# Single-residue replacements in a nanobody designed against a DUF6922 protein

The target was a DUF6922 domain-containing protein from Flavobacteriaceae.

Target sequence: MKIVSLDLQSIPTVIFWDMDIKKISLNRDYKIIISRILMFTNKAYFDNNIKVLEKKFSVKKIISAVVESTDRISDEICSLLSQKYDITFNSKYSS

Starting nanobody, numbered sequentially: DVQLVESGGGLVQPGGSLRLSCAASESLSSDEILAWYRQGPGEQRELVAVIAGETKPGYADSVKGRFTISRDNAKNMVYLLMSNLRPEDTAVYYCNRGPYDPWGQGTQVTVSS

Co-folded model of the target and the binder:
Amino acid sequence: MKIVSLDLQSIPTVIFWDMDIKKISLNRDYKIIISRILMFTNKAYFDNNIKVLEKKFSVKKIISAVVESTDRISDEICSLLSQKYDITFNSKYSS
Amino acid sequence: DVQLVESGGGLVQPGGSLRLSCAASESLSSDEILAWYRQGPGEQRELVAVIAGETKPGYADSVKGRFTISRDNAKNMVYLLMSNLRPEDTAVYYCNRGPYDPWGQGTQVTVSS
């Protein structure tokens, strides 16, 4: 999934299938928003999607969302994040 | 690796119905996220429907009310029931556990009068 902006109208609502999108706030729910976007990001769109996220969220917020996430983020994306931010992320769902 | 194999595509008239099947090579946990994607001619692959655990299924706005995703854990199957089909639903349909697994060959759905 490729994102263009963090306008909630432009993000496919299907990735928030278990939530009421009318009640989602970028400031309050940033951890869930970041983790869901990354869960549906592949290698081809990683650079694009991370640049869009960084326009709105600090790197610290992005790191905290990944660390605290209960969403399945792939080993490949975790590796790309670790490489980009020079830290270690472990996949919570590998094995 | 879990292998997911799509089937059930075909040629159908506008307004028609079709049920797609996705067979998993091994048992999937009940909390596994399973999704249908589609890719139309010259288009990017888009997420169509999601089913995960005991939560209600999610659908893209373009298919809400017309498509139903379901899961049969005893048979290791995921289904996409498509009704009231339109020409713009013409695509190769893929089943996957999010974008991080290898894509299968997909199943072609063609909606044409």

All structures were computer models, and all effects on binding were predicted from their interfaces rather than measured.

## Glycine 58 to serine

With glycine 58 replaced by serine, predicted binding stayed about the same. In the binder's CDR2, glycine had only grazed target Val14 and Trp17, whereas serine packed against both. Binder Thr55 lost contact with target Asp18, possibly offsetting the gain. The starting design remained the incumbent.

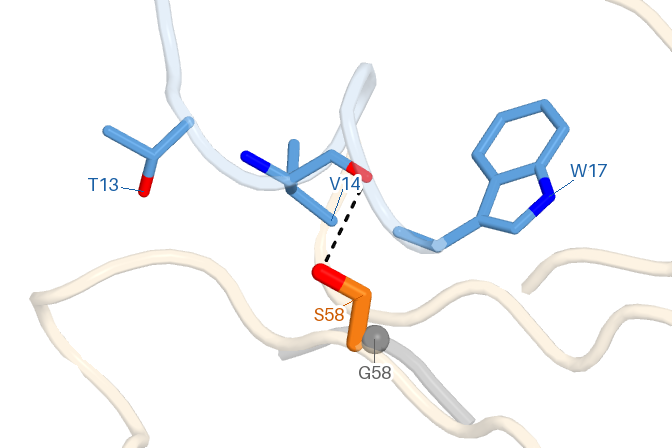
Glycine 58 to serine beside Thr13, Val14 and Trp17, with the old side chain gray, the new one orange and target residues blue. Each close-up shows one of several predicted models, with close polar atoms joined by dashes; the text follows the consensus of the predictions, so the two can differ.

## Glycine 98 to aspartate

Per the model, replacing glycine 98 with aspartate weakened binding. This CDR3 glycine had no stable target contact, and the mutant could not be placed confidently, so contacts did not explain the loss. The loop may have needed glycine's flexibility.

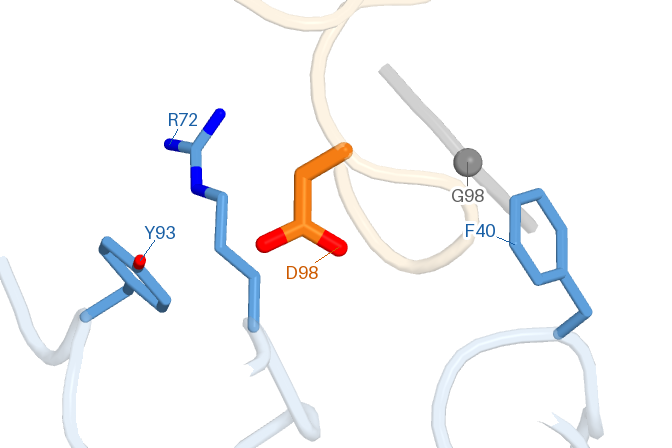
Glycine 98 to aspartate, with target Phe40, Arg72 and Tyr93.

## Serine 29 to proline

Were serine 29 replaced by proline, the target was expected to be held about equally tightly. Neither residue made lasting contact from this CDR1 position, which probably explained the tolerance. Serine was retained.

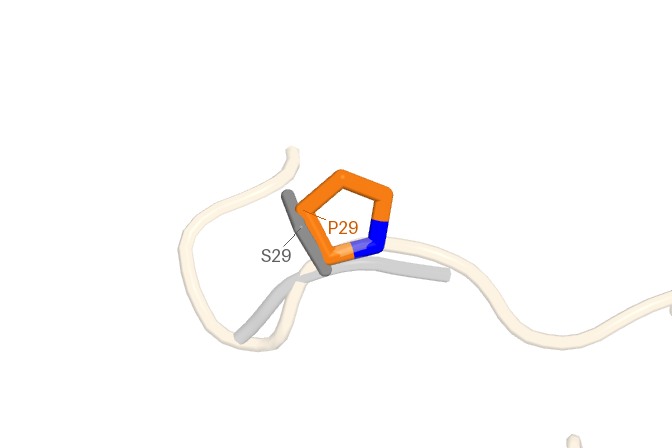
Serine 29 to proline, with the old binder laid onto the new pose and no target residue near enough to draw.

## Threonine 55 to asparagine

Replacing threonine 55 with asparagine left predicted binding essentially where it was. In CDR2, threonine had hydrogen-bonded to target Trp17 and packed against Asp18. Asparagine touched both without that bond, while binder Lys64 gained one to target Thr13, perhaps in compensation. The incumbent stood.

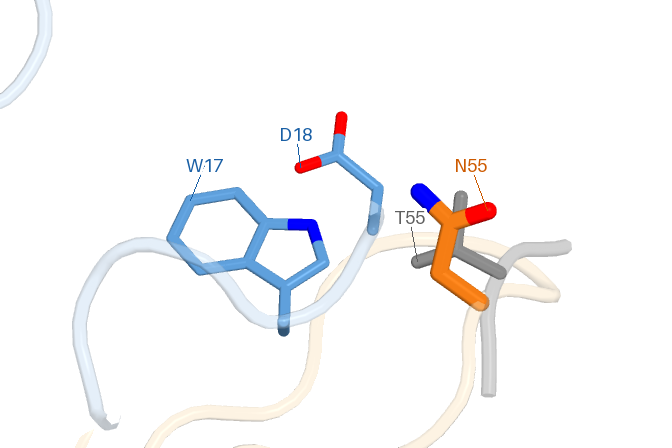
Threonine 55 to asparagine, with target Trp17 and Asp18.

## Alanine 52 to tyrosine

In the model, binding fell when alanine 52 became tyrosine. The CDR2 alanine had rested against target Trp17, and the mutant had no reliable binding arrangement. A space suited to a methyl group was probably too small for an aromatic ring.

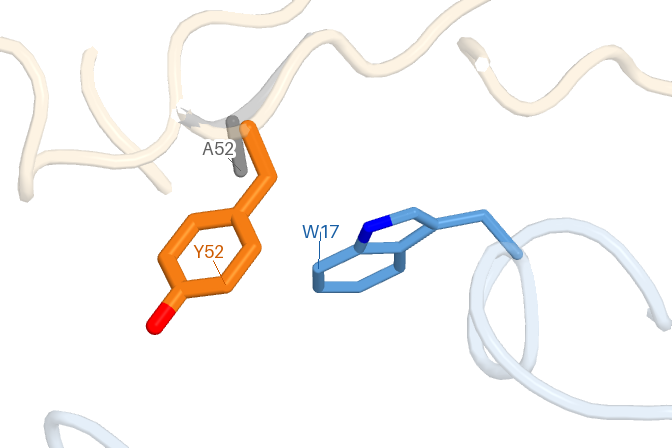
Alanine 52 to tyrosine, laid onto the earlier design's pose, with target Trp17.

## Proline 57 to lysine

Replacing proline 57 with lysine was predicted to hold the target more tightly. Proline had made no stable contact, and lysine only brushed target Trp17. Elsewhere, binder Lys56 gained packing against Trp17, Val50 against Phe40 and Leu47 against Met1, although Thr55 lost Asp18. Removing proline's backbone constraint may have let CDR2 settle more favorably. This mutant became the incumbent.

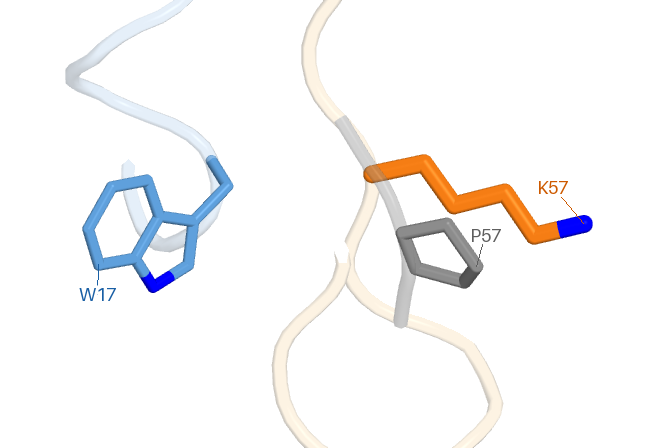
Proline 57 to lysine, with target Trp17.

## Glycine 58 to isoleucine

With glycine 58 replaced by isoleucine, computed binding dropped sharply, and no trustworthy complex emerged. Glycine had lain at the edge of contact with target Val14 and Trp17. That gap had accepted serine but apparently could not take a larger, branched side chain, even a hydrophobic one.

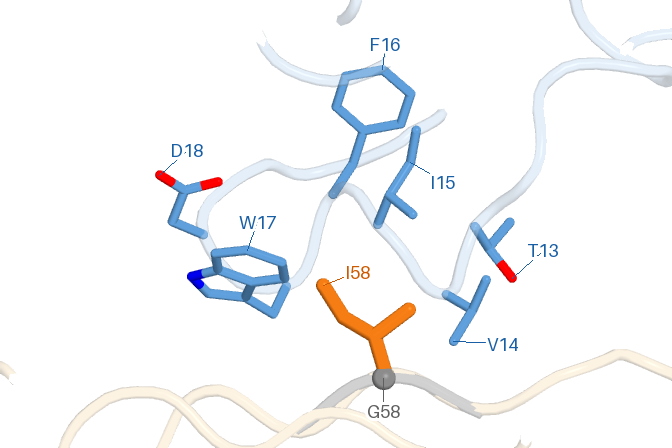
Glycine 58 to isoleucine, laid onto the earlier design's pose, with target Thr13 through Asp18.

## Valine 50 to aspartate

Per the model, replacing valine 50 with aspartate greatly reduced binding. The CDR2 valine had packed against target Trp17 and Phe40, whereas the mutant's placement was uncertain. Burying a carboxylate against these aromatic rings would probably cost favorable interactions with water.

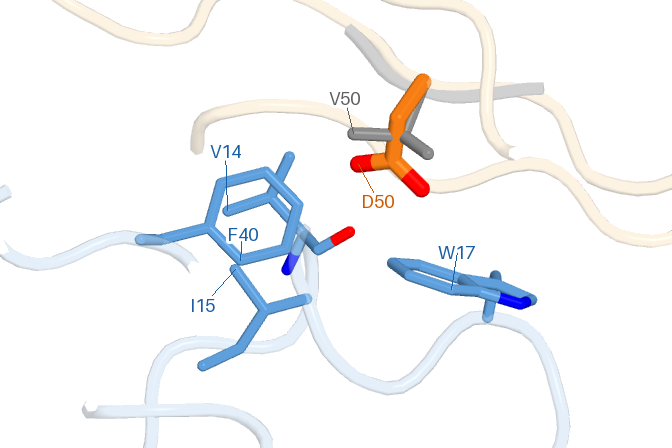
Valine 50 to aspartate, laid onto the earlier design's pose, with target Val14, Ile15, Trp17 and Phe40.

## Valine 50 to histidine

Were valine 50 replaced by histidine, the target was expected to be held far more weakly. No dependable arrangement succeeded valine's packing against target Trp17 and Phe40. Although aromatic itself, histidine is larger and more polar, and either property could have disrupted the fit.

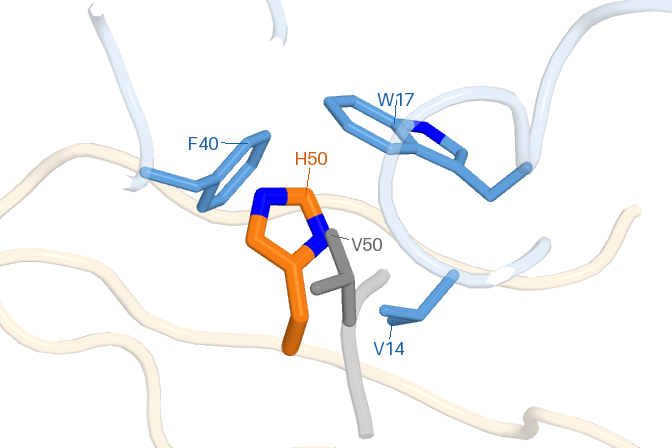
Valine 50 to histidine, with target Val14, Trp17 and Phe40.

## Tyrosine 100 to glutamate

Replacing tyrosine 100 with glutamate raised predicted binding. The CDR3 tyrosine had packed against target Arg72 and Ser74. Glutamate instead touched Asn42, Lys43, Ser74 and Glu76 and hydrogen-bonded to the Lys43 backbone, while binder Pro99 gained contact with target Phe40 and Asn42. These gains apparently outweighed any repulsion from the similarly charged Glu76. The new incumbent carried Lys57 and Glu100.

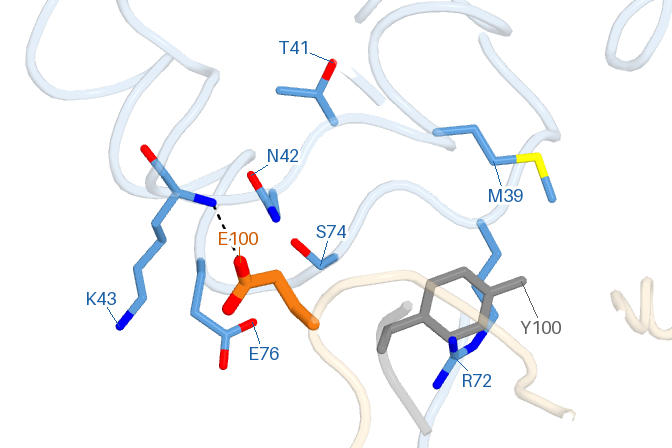
Tyrosine 100 to glutamate, with target residues including Asn42, Lys43, Arg72, Ser74 and Glu76.

## Glycine 58 to proline

In the model, binding fell steeply when glycine 58 became proline. Glycine's faint contact with target Val14 and Trp17 gave way to a complex that could not be predicted confidently. Proline's ring may have crowded the site or distorted the binder's backbone.

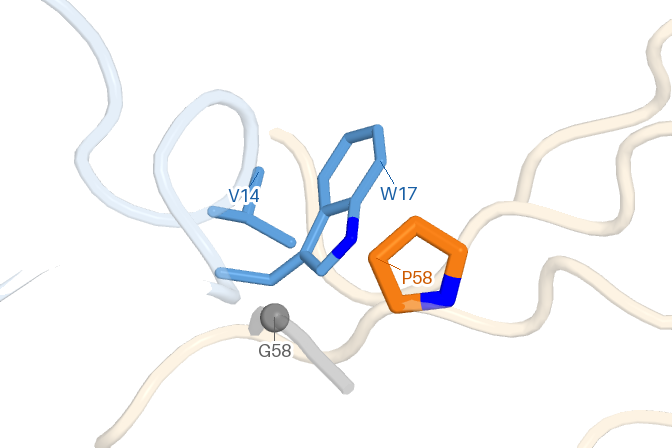
Glycine 58 to proline, with target Val14 and Trp17.

## Valine 50 to asparagine

Replacing valine 50 with asparagine was predicted to loosen the hold on the target greatly, and the mutant had no reliable placement. Asparagine is uncharged and near valine in size, so polarity best explained why all three replacements fared poorly against target Trp17 and Phe40.

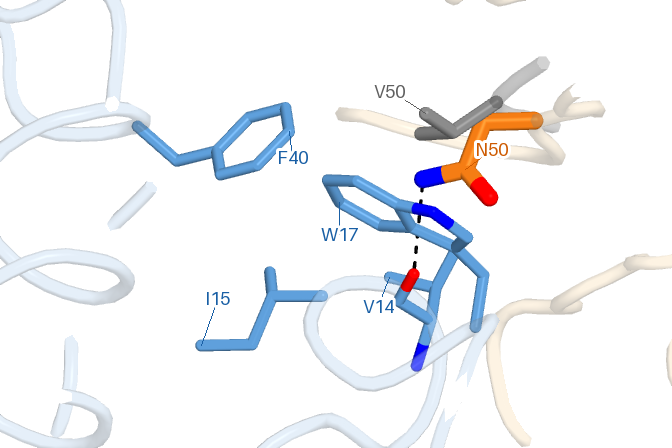
Valine 50 to asparagine, with target Val14, Ile15, Trp17 and Phe40.

## Arginine 97 to asparagine

With arginine 97 replaced by asparagine, computed binding dropped sharply. This CDR3 arginine had lain near target Arg72, yet removing the apparent repulsion left no convincing complex. The contacts did not account for this, though arginine may have supported the loop's shape.

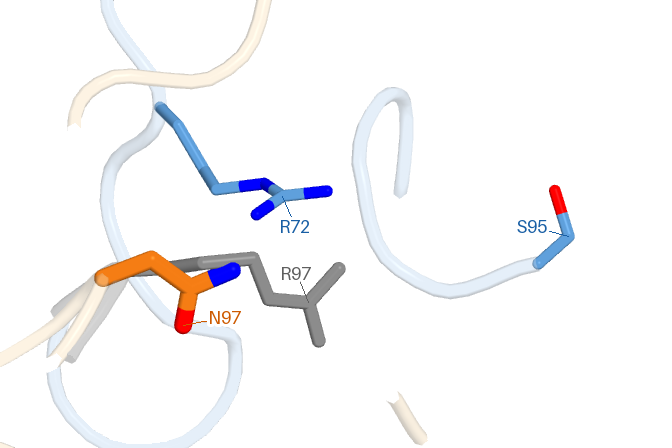
Arginine 97 to asparagine, with target Arg72 and Ser95.

## Glutamate 100 to aspartate

Per the model, replacing glutamate 100 with aspartate lowered binding. Aspartate kept the hydrogen bond to the target's Lys43 backbone, added one to Ser74 and no longer approached the negative Glu76. However, it lost packing against Lys43 and Glu76, suggesting that glutamate's extra reach mattered more. Glutamate was retained.

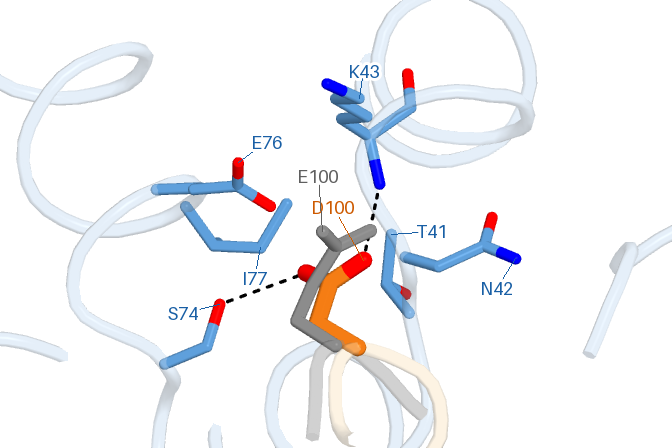
Glutamate 100 to aspartate, with target residues including Asn42, Lys43, Ser74 and Glu76.

## Glycine 58 to tyrosine

Were glycine 58 replaced by tyrosine, the target was expected to be held much more weakly. The mutant could not be positioned with confidence. Like isoleucine, tyrosine was probably too bulky for the gap beside target Val14 and Trp17.

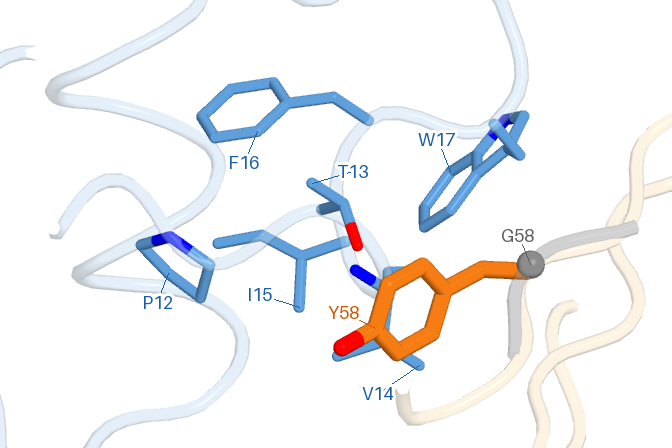
Glycine 58 to tyrosine, laid onto the earlier design's pose, with target Pro12 through Trp17.

## Glycine 58 to serine, alongside Lys57 and Glu100

Replacing glycine 58 with serine in this incumbent increased predicted binding. Serine again packed against target Val14 and Trp17, but now also hydrogen-bonded to the Val14 backbone. Binder Lys56 gained contact with target Asp18, and Asp101 packed against and hydrogen-bonded to Tyr93, while Leu47 lost Met1 and Val50 lost Phe40.

The same replacement had been neutral in the starting design, so its benefit apparently depended on Lys57, Glu100 or both. This mutant became the incumbent.

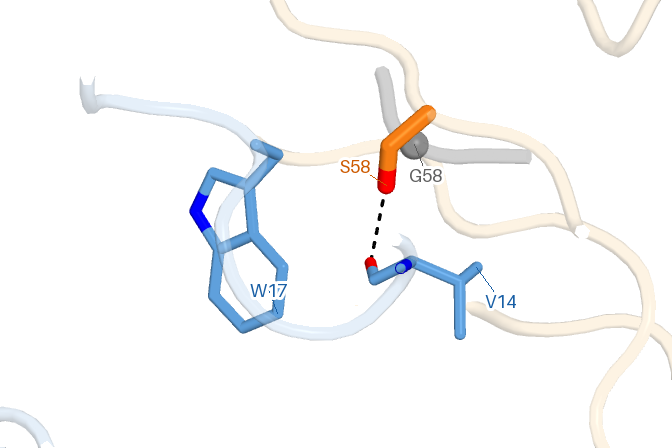
Glycine 58 to serine, with target Val14 and Trp17.

## Glutamate 100 to aspartate, alongside Ser58

In the model, binding fell steeply when glutamate 100 became aspartate in this background. Aspartate still touched target Asn42 and hydrogen-bonded to the Lys43 backbone and Ser74, but lost packing against Lys43, Ser74 and Glu76. Binder Gln44 and Asp101 lost their hydrogen bonds to target Tyr45 and Tyr93, respectively, and Lys56 lost Asp18. The shorter side chain may have shifted the wider interface. The incumbent stood.

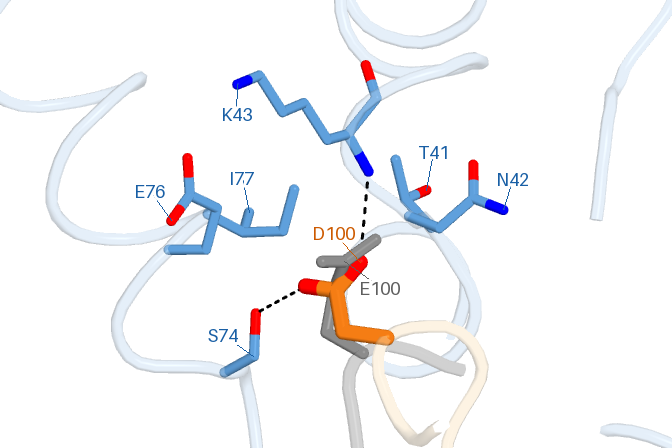
Glutamate 100 to aspartate, with target residues including Asn42, Lys43, Ser74 and Glu76.

## Final design and the target's preferences

The best design combined proline 57 to lysine, glycine 58 to serine and tyrosine 100 to glutamate. Its interface was modelled confidently, and its predicted binding far exceeded that of the starting design.

Final sequence: DVQLVESGGGLVQPGGSLRLSCAASESLSSDEILAWYRQGPGEQRELVAVIAGETKKSYADSVKGRFTISRDNAKNMVYLLMSNLRPEDTAVYYCNRGPEDPWGQGTQVTVSS

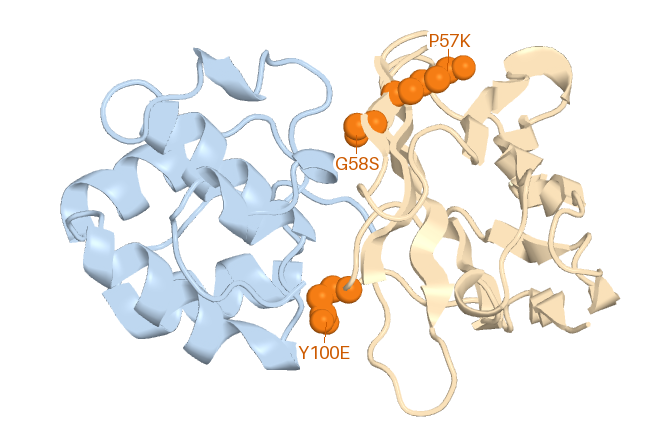
The final complex, with the target pale blue, the binder pale orange and side chains differing from the start as orange spheres.

The predictions favored compact, nonpolar packing around target Trp17, supplied by binder Ile33, Val50 and Ala52, with framework Leu47 covering target Val14 and Phe40. Position 58 was best served by a small side chain able to hydrogen-bond to the Val14 backbone, and position 57 by lysine rather than proline.

In CDR3, they favored glutamate at 100, long enough to span target Asn42, Lys43, Ser74 and Glu76. Further contacts, untested by replacement, came from binder Pro99 against target Phe40 through Asn42, Lys56 against Trp17 and Asp18, and framework Gln44 bonding to Tyr45. Binder Asp101 formed a salt bridge with target Arg72 and a hydrogen bond to Tyr93.

The predictions favored keeping binder Gly98 and Arg97, despite the latter's proximity to a like charge, and avoiding polar residues at 50, bulk at 52 or 58, proline at 58 and the shorter acid at 100.